Researcher: The target is an endonuclease/exonuclease/phosphatase domain-containing protein from Lophotrochozoa.

Target sequence: MTFDGQNRKEATQLRLLNSKSATKIGTWNVRSIYIPGKAQTIANEMKAYEIGILGIAEARRNDAGQSKLTSGEMIIYSGHMEDNAQHSEGVAIMLSKEAQTTLIGWEPISARIIMAKFKTTNKRISLNIIQCYAPTNGAEDNIKEEFYQLLEETTRKCSSKDITILMGDLNAKVGSDNTGYEQVMEDMG

Starting minibinder: MAKWIDEDGRGLYFIQIGDFVFFASASPDRSVVAVLKFPLEDLKGKTDEELFEIASEAFAELL

Co-folded model of the target and the binder:
Amino acid sequence: MTFDGQNRKEATQLRLLNSKSATKIGTWNVRSIYIPGKAQTIANEMKAYEIGILGIAEARRNDAGQSKLTSGEMIIYSGHMEDNAQHSEGVAIMLSKEAQTTLIGWEPISARIIMAKFKTTNKRISLNIIQCYAPTNGAEDNIKEEFYQLLEETTRKCSSKDITILMGDLNAKVGSDNTGYEQVMEDMG
Amino acid sequence: MAKWIDEDGRGLYFIQIGDFVFFASASPDRSVVAVLKFPLEDLKGKTDEELFEIASEAFAELL
């Protein structure tokens, strides 16, 4: 096992950013991108899997900003803004060179939420990517409430005409069992 | 909560975030890709079959 055994991965493909090829979009839990060399290792894996837009959970990079790797990939990140903040949580999105050309803008929402907006081949429709890292079910109620309130506010900013992809680590078990993880979502009635 | 299982064994379900609902695919370990945002009002009162048809039609238009 080289990479898959230590990181959770999900991916999908959309042909919306480039009419000639699908753009792969994925989310990986890739700890601690602030460690020297780690961002380049992730970029190499991203290229090998042909992913154009990669969401990263548990990035553990403080502050918010953007940077560009010498190989050309771009990373935007959102972490804790406090002066003494420990390296915890943190979300990021890494972009291939091709995906960068479609980027309209991005916003650091919190240490657990980052949003980016991209052009699509349809000029009337944008693509919104929301990468998140939810608190665990055991976190204090006010921490969970704040996260989901910000997530709803972020989702509301996205036009109903746009394609909005929510991805990341939801910190809840997903399956057919109704025990213990419905705190992430409500019944649809 | 997964409502359906796709060809690859992934759970398919709706996730509600406030007044919005996403159609999502998820692995067992909580990694999620959720697409197709709907206003909650558009989905009230519908059966599971109706919801799956709505999501399937909308997803087909993306492809």
């Amino acid at each position: 096992m080289t990479f898959d055994g230590q990181n959770r991965k999900e991916a999908t493909q959309l042909r919306l950013l480039n009419s000639k090829s699908a753009t792969k979009i994925g989310t990986w839990n890739v700890r601690s991108i602030y460690i020297p060399g780690k961002a380049q290792t992730i970029a190499n894996e991203m290229k090998a899997y042909e992913i154009g837009i990669l969401g990263i959970a548990e990035a553990r990079r403080n502050d918010a900003g953007q940077s560009k790797l010498t190989s050309g990939e771009m990373i935007i990140y959102s972490g804790h803004m406090e002066d003494n903040a420990q390296h915890s949580e943190g979300v990021a999105i890494m972009l291939s060179k091709e995906a960068q050309t479609t980027l309209i803008g991005w916003e650091p929402i919190s240490a657990r939420i980052i949003m980016a907006k991209f052009k699509t081949t349809n000029k009337r429709i944008s693509l919104n990517i929301i990468q998140c890292y939810a608190p665990t079910n055991g976190a204090e109620d006010n921490i969970k409430e704040e996260f989901y309130q910000l997530l709803e506010e972020t989702t509301r900013k996205c036009s109903s005409k746009d394609i909005t992809i929510l991805m990341g680590d939801l910190n809840a078990k997903v399956g057919s069992d109704n025990t213990g993880y419905e705190q992430v979502m409500e019944d649809m009635g | 909560m997964a409502k359906w299982i796709d060809e690859d064994g992934r759970g398919l379900y709706f996730i509600q975030i406030g007044d919005f609902v996403f159609f999502a695919s998820a692995s067992p370990d909580r990694s999620v890709v959720a697409v197709l945002k709907f206003p909650l009002e558009d989905l009230k009162g519908k059966t599971d079959e109706e919801l799956f048809e709505i999501a399937s039609e909308a997803f087909a238009e993306l492809l």

Modeller: Nothing here comes from an assay; every structure and effect on binding is a prediction.

Researcher: What happens with binder Ser27 to Val and Leu62 to Ala?

Modeller: By the model, binding is about as likely, so the start remains the template. Loop position 27 only grazes target Val174 either way. Shortening helix residue 62 loses its contact with target Ile163, apparently at little cost.

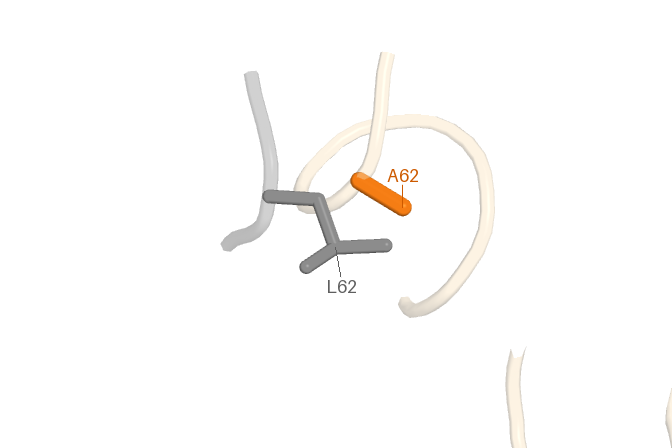
Leu62 to Ala, with the old side chain gray and the new orange; target residues, blue in these close-ups, are too distant to appear. Each close-up shows one of several predicted models, with close polar atoms joined by dashes; the description keeps to bonds found in a majority of the models.

Researcher: And Leu62 to Ala with Leu63 to Gln?

Modeller: The predicted odds hold steady, and the template stays. The binder repositions, its tail brushing the target's Gln13 to Leu16 stretch, while binder Arg30 leaves target Asn171.

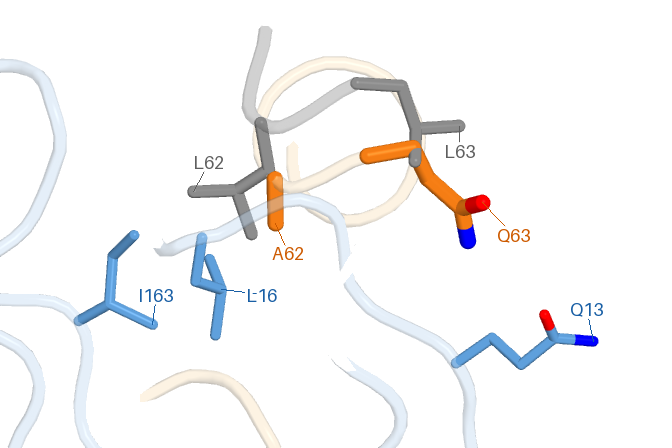
Leu62 to Ala and Leu63 to Gln, with target Gln13, Leu16 and Ile163.

Researcher: Phe22 to Tyr, with Leu51 to Arg in the helix?

Modeller: Less likely to bind, by the model, which cannot place this variant reliably. Strand residue Phe22 lay against target Thr155, Thr164 and Leu166, where a buried hydroxyl could be costly. Leu51 had no lasting target contact, but a charge there might disturb the fold.

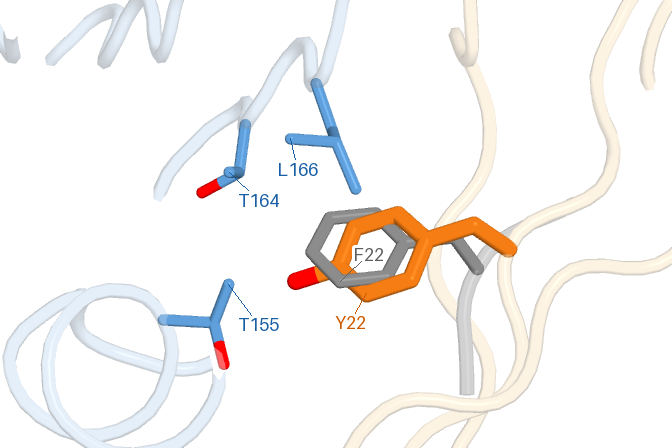
Phe22 to Tyr, with target Thr155, Thr164 and Leu166.

Researcher: What about Arg10 to Pro, Phe20 to Leu and Phe22 to Tyr?

Modeller: Predicted binding becomes less likely, with no trustworthy placement. Arg10 formed a salt bridge with target Glu10, and Phe20 covered target Thr155 and Arg156. Proline also suits strands poorly, so Tyr22 is only one suspect.

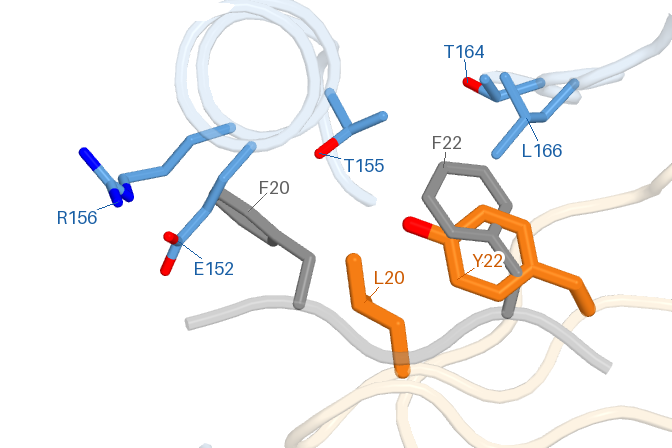
Phe22 to Tyr and Phe20 to Leu, with target Glu152, Thr155, Arg156, Thr164 and Leu166.

Researcher: Arg10 to Asn and Val32 to Thr?

Modeller: The model finds binding less likely and the arrangement uncertain. Asn cannot keep the salt bridge. Val32 bonded backbone to backbone with target Gly168 and touched target Leu170, a greasy neighbour that may disfavor threonine's hydroxyl.

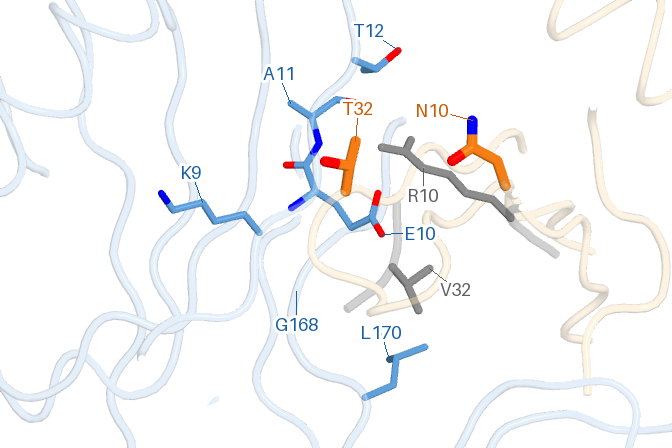
Val32 to Thr and Arg10 to Asn, overlaid on the earlier pose, with target residues including Glu10, Gly168 and Leu170.

Researcher: Phe22 to Trp, Arg30 to Ile and Leu62 to Ile?

Modeller: This variant is less likely to bind, by the model, and has no dependable placement. Ile30 cannot reproduce arginine's salt bridge to target Asp169 or hydrogen bond to target Asn171, and Trp22 adds bulk. The causes cannot be separated.

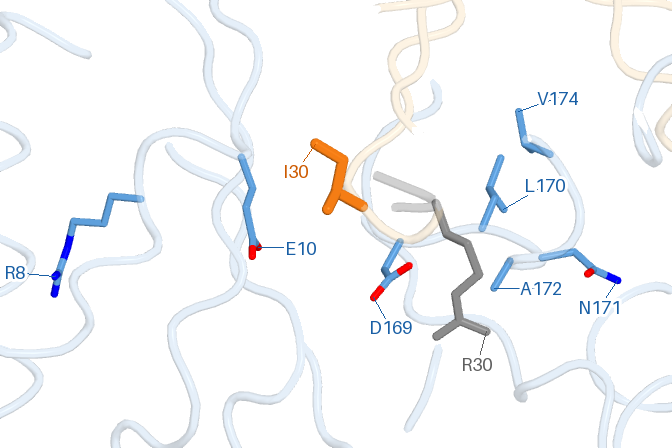
Arg30 to Ile, with target residues including Asp169 and Asn171.

Researcher: Arg30 to Tyr and Leu36 to Met?

Modeller: The predicted likelihood is essentially unchanged, so the start is still the template. In a shifted arrangement, Tyr30 trades the salt bridge for a backbone bond with target Leu170 and rests against target Asn171, Val174 and Gly175. Met36 gains a backbone bond with target Thr164.

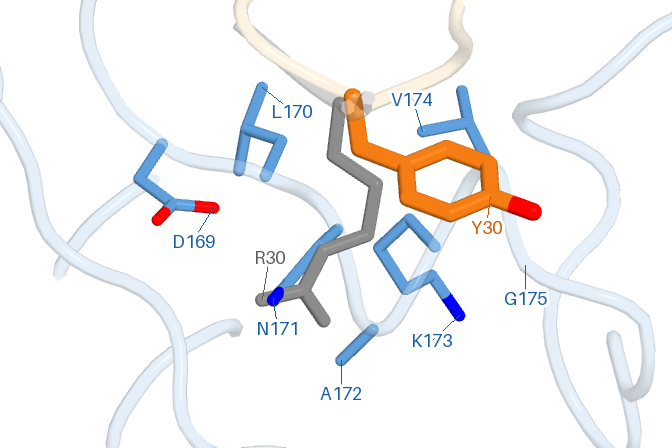
Arg30 to Tyr, with the target stretch from Asp169 to Gly175.

Researcher: Tyr13 to Phe, Pro28 to Ala and Asp29 to Thr?

Modeller: Neither more nor less likely to bind, by the model, and not kept. As the binder moves, strand position 13 leaves target Val174 and Met185, while loop residue Thr29 settles against target Arg8, perhaps compensating. Position 28 stays clear of the target.

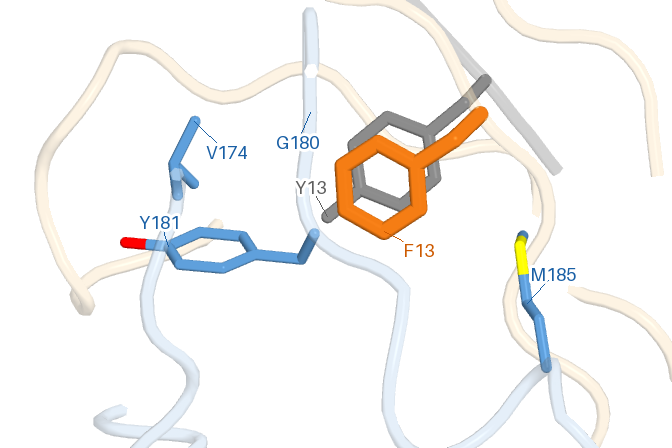
Tyr13 to Phe, with target Val174, Gly180, Tyr181 and Met185.

Researcher: Trp4 to Ile and Leu36 to Gly, both in strands?

Modeller: The model makes this far more likely to bind, and it becomes the template. Position 4 has no lasting target contact either way. Gly36 forms a backbone bond with target Thr164, which Leu36 only brushed. The binder reseats, bringing its Ala2, Ile15 and Ile17 against target Met185, Leu170 and Leu166 respectively, though losing the Arg10 salt bridge and Arg30's hold on target Asn171. Met36 made the same backbone bond without an overall gain, so reduced bulk at either position may matter more.

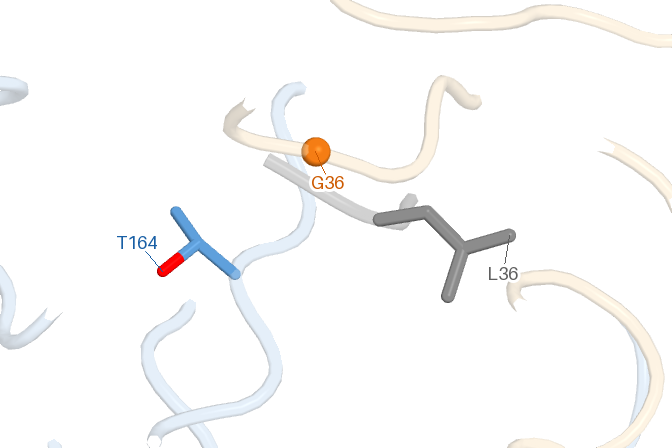
Leu36 to Gly, with target Thr164.

Researcher: Ser31 to Asn, Val33 to Ile and Glu61 to Arg?

Modeller: Binding is predicted to be more likely, and this becomes the template. On the strand, Asn31 keeps serine's hydrogen bonds to target Lys9 and Asn29 and adds one to target Asn7's backbone. The larger Ile33 reaches beyond target Lys9 and Ala11 to Glu10, Thr27 and Met167. From the helix, Arg61 donates a hydrogen bond to target Lys161's backbone, which glutamate's side chain cannot, and lies against target Ile163. Any of these could contribute.

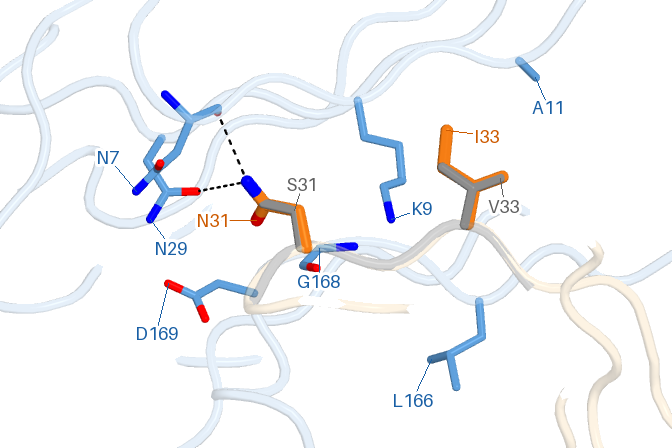
Val33 to Ile and Ser31 to Asn, with target residues including Asn7, Lys9, Ala11 and Asn29.

Researcher: Asp19 to Glu and Ala58 to Leu?

Modeller: That lowers the modelled chance of binding, so the template stands. Glu19 loses the loop's salt bridge to target Arg156 yet stays near the like-charged target Glu152, suggesting the shorter acid fits better. Helix position 58 remains off the interface, and binder Asn31 and Ile33 lose contacts with target Lys9.

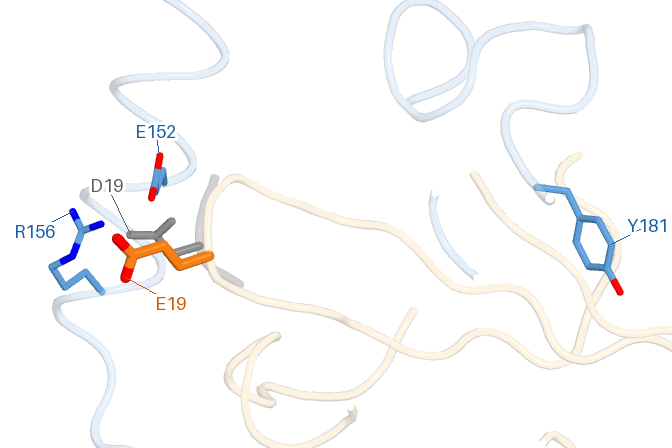
Asp19 to Glu, with target Glu152, Arg156 and Tyr181.

Researcher: Asp19 to Trp and Ala34 to Ile?

Modeller: Far less likely to bind, by the model, with no reliable placement. Trp cannot form the salt bridge to target Arg156. Ala34's backbone paired with target Leu166, and a branched side chain might crowd that pairing.

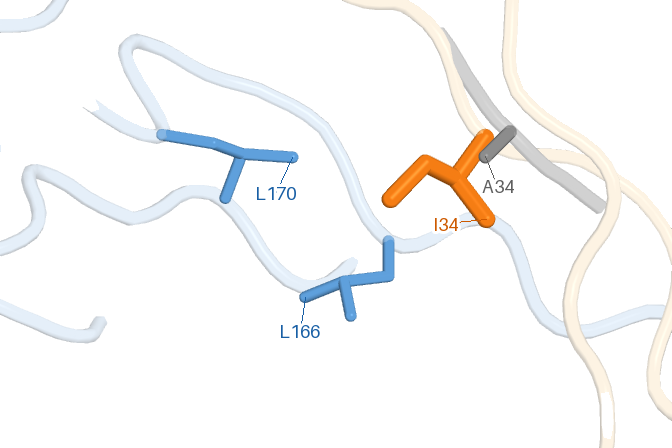
Ala34 to Ile, with target Leu166 and Leu170.

Researcher: Ile5 to Tyr and Phe22 to Trp?

Modeller: The predicted chance of binding drops sharply. Trp22 keeps phenylalanine's neighbours, but the binder moves, its Ile15 leaving target Leu170 and its Ile17 leaving target Tyr148. The bigger ring may displace it, although Tyr5, off the interface, could act through the fold.

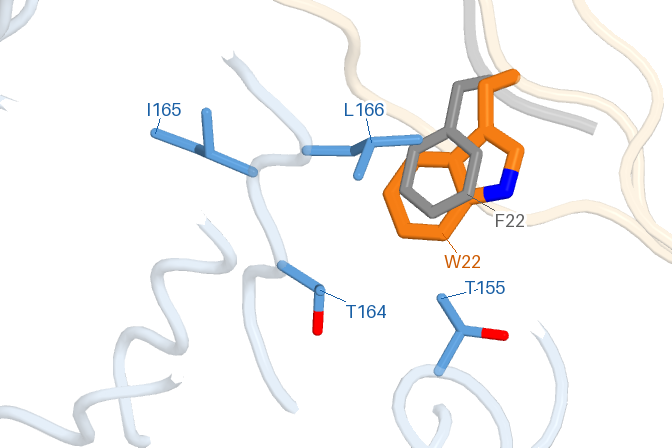
Phe22 to Trp, with target Thr155, Thr164, Ile165 and Leu166.

Researcher: Phe14 to Val, Gln16 to Trp and Arg30 to His?

Modeller: The model finds binding about equally likely, so the template stays. Val14 loses the ring's contact with target Met185. Trp16 swaps a backbone bond to target Lys173 for contact with target Gly180 and Tyr181. His30 keeps the backbone bond with target Leu170 and exchanges the salt bridge for a hydrogen bond to target Asn171.

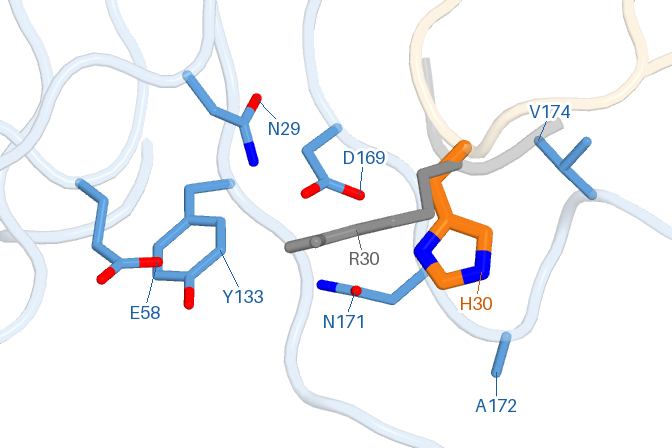
Arg30 to His, with target residues including Asp169 and Asn171.

Researcher: Phe22 to Pro, Arg30 to Lys and Asn31 to Asp?

Modeller: Binding becomes far less likely in the model, and the placement is uncertain. Lys30 keeps the charge, but Pro22 removes the ring and may break its strand, while Asp31 lacks the side-chain donor that probably engaged target Asn7's backbone.

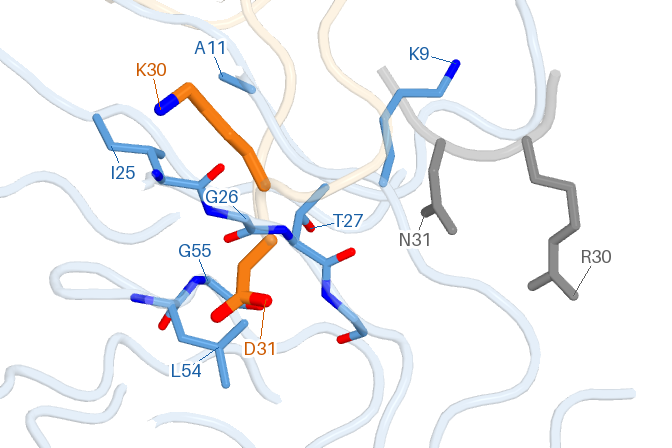
Arg30 to Lys and Asn31 to Asp, overlaid on the earlier pose, with target residues including Lys9, Ala11 and Thr27.

Researcher: Ser27 to Asp and Arg61 to Thr?

Modeller: This pair is predicted to be less likely to bind. Asp27 loses the backbone bond to target Lys9. Thr61 seems too short for target Lys161's backbone and only skims target Ile163. Binder Gln16 and Asp19 also lose backbone bonds.

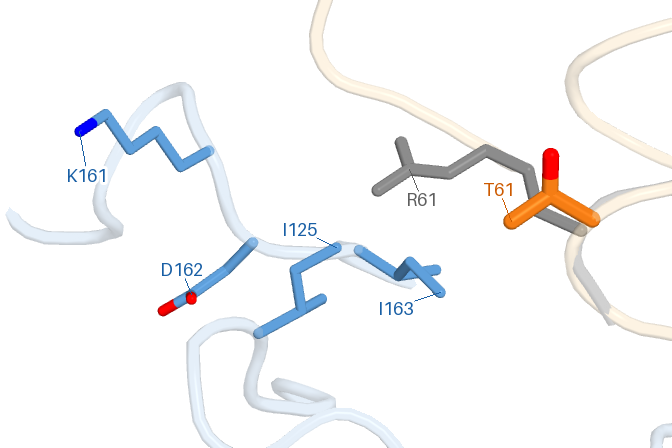
Arg61 to Thr, with target Ile125, Lys161, Asp162 and Ile163.

Researcher: Arg30 to Asp and Lys37 to Glu?

Modeller: The model rates binding far less likely and offers no dependable arrangement. Asp30 would face its own charge in target Asp169. Loop residue Lys37 donated hydrogen bonds to the backbone of target Thr155, Arg156 and Cys158, near a helix end whose carbonyls would probably repel glutamate.

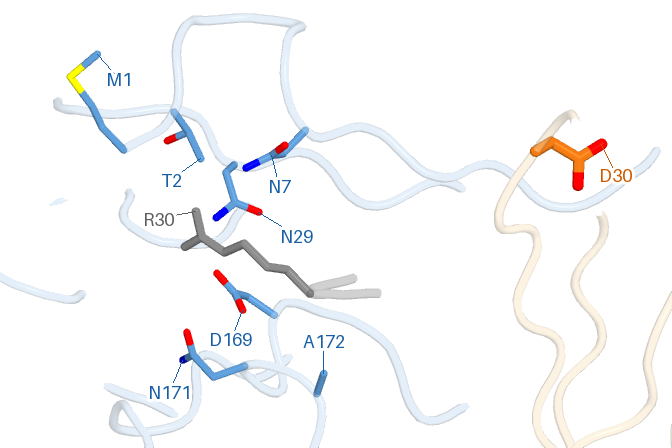
Arg30 to Asp, overlaid on the earlier pose, with target residues including Asp169 and Asn171.

Researcher: Which design comes out best?

Modeller: The one carrying Trp4 to Ile, Ser31 to Asn, Val33 to Ile, Leu36 to Gly and Glu61 to Arg. By the model, it is far more likely to bind than the start, with a confidently predicted interface.

Final sequence: MAKIIDEDGRGLYFIQIGDFVFFASASPDRNVIAVGKFPLEDLKGKTDEELFEIASEAFARLL

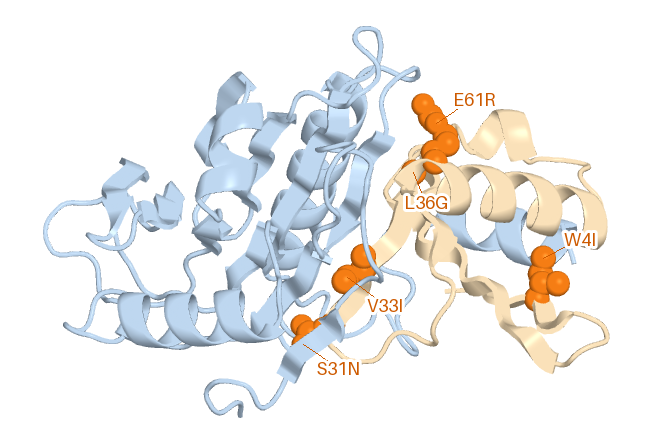
The final complex, target pale blue and binder pale orange, with changed side chains as orange spheres.

Researcher: What does this target want from a binder?

Modeller: The predictions favor a strand whose positions 32, 34 and 36 pair with the backbone of target Gly168, Leu166 and Thr164, with small residues at 34 and 36 and hydrophobic ones at 32 and 33. Binder Ile15, Ile17, Phe20 and Phe22 cover the surface around target Leu170, Leu166, Leu151 and Thr155. Around these, Asn31, Lys37 and Arg61 offer hydrogen bonds to target backbone, and Asp19 pairs with target Arg156. Position 30 seems to tolerate Arg, Tyr or His.

Since changes always came in groups, the cautions are inferences: avoid replacing Phe22 or Asp19, adding bulk at 34, shortening Arg61, or putting acids at 30, 31 and 37.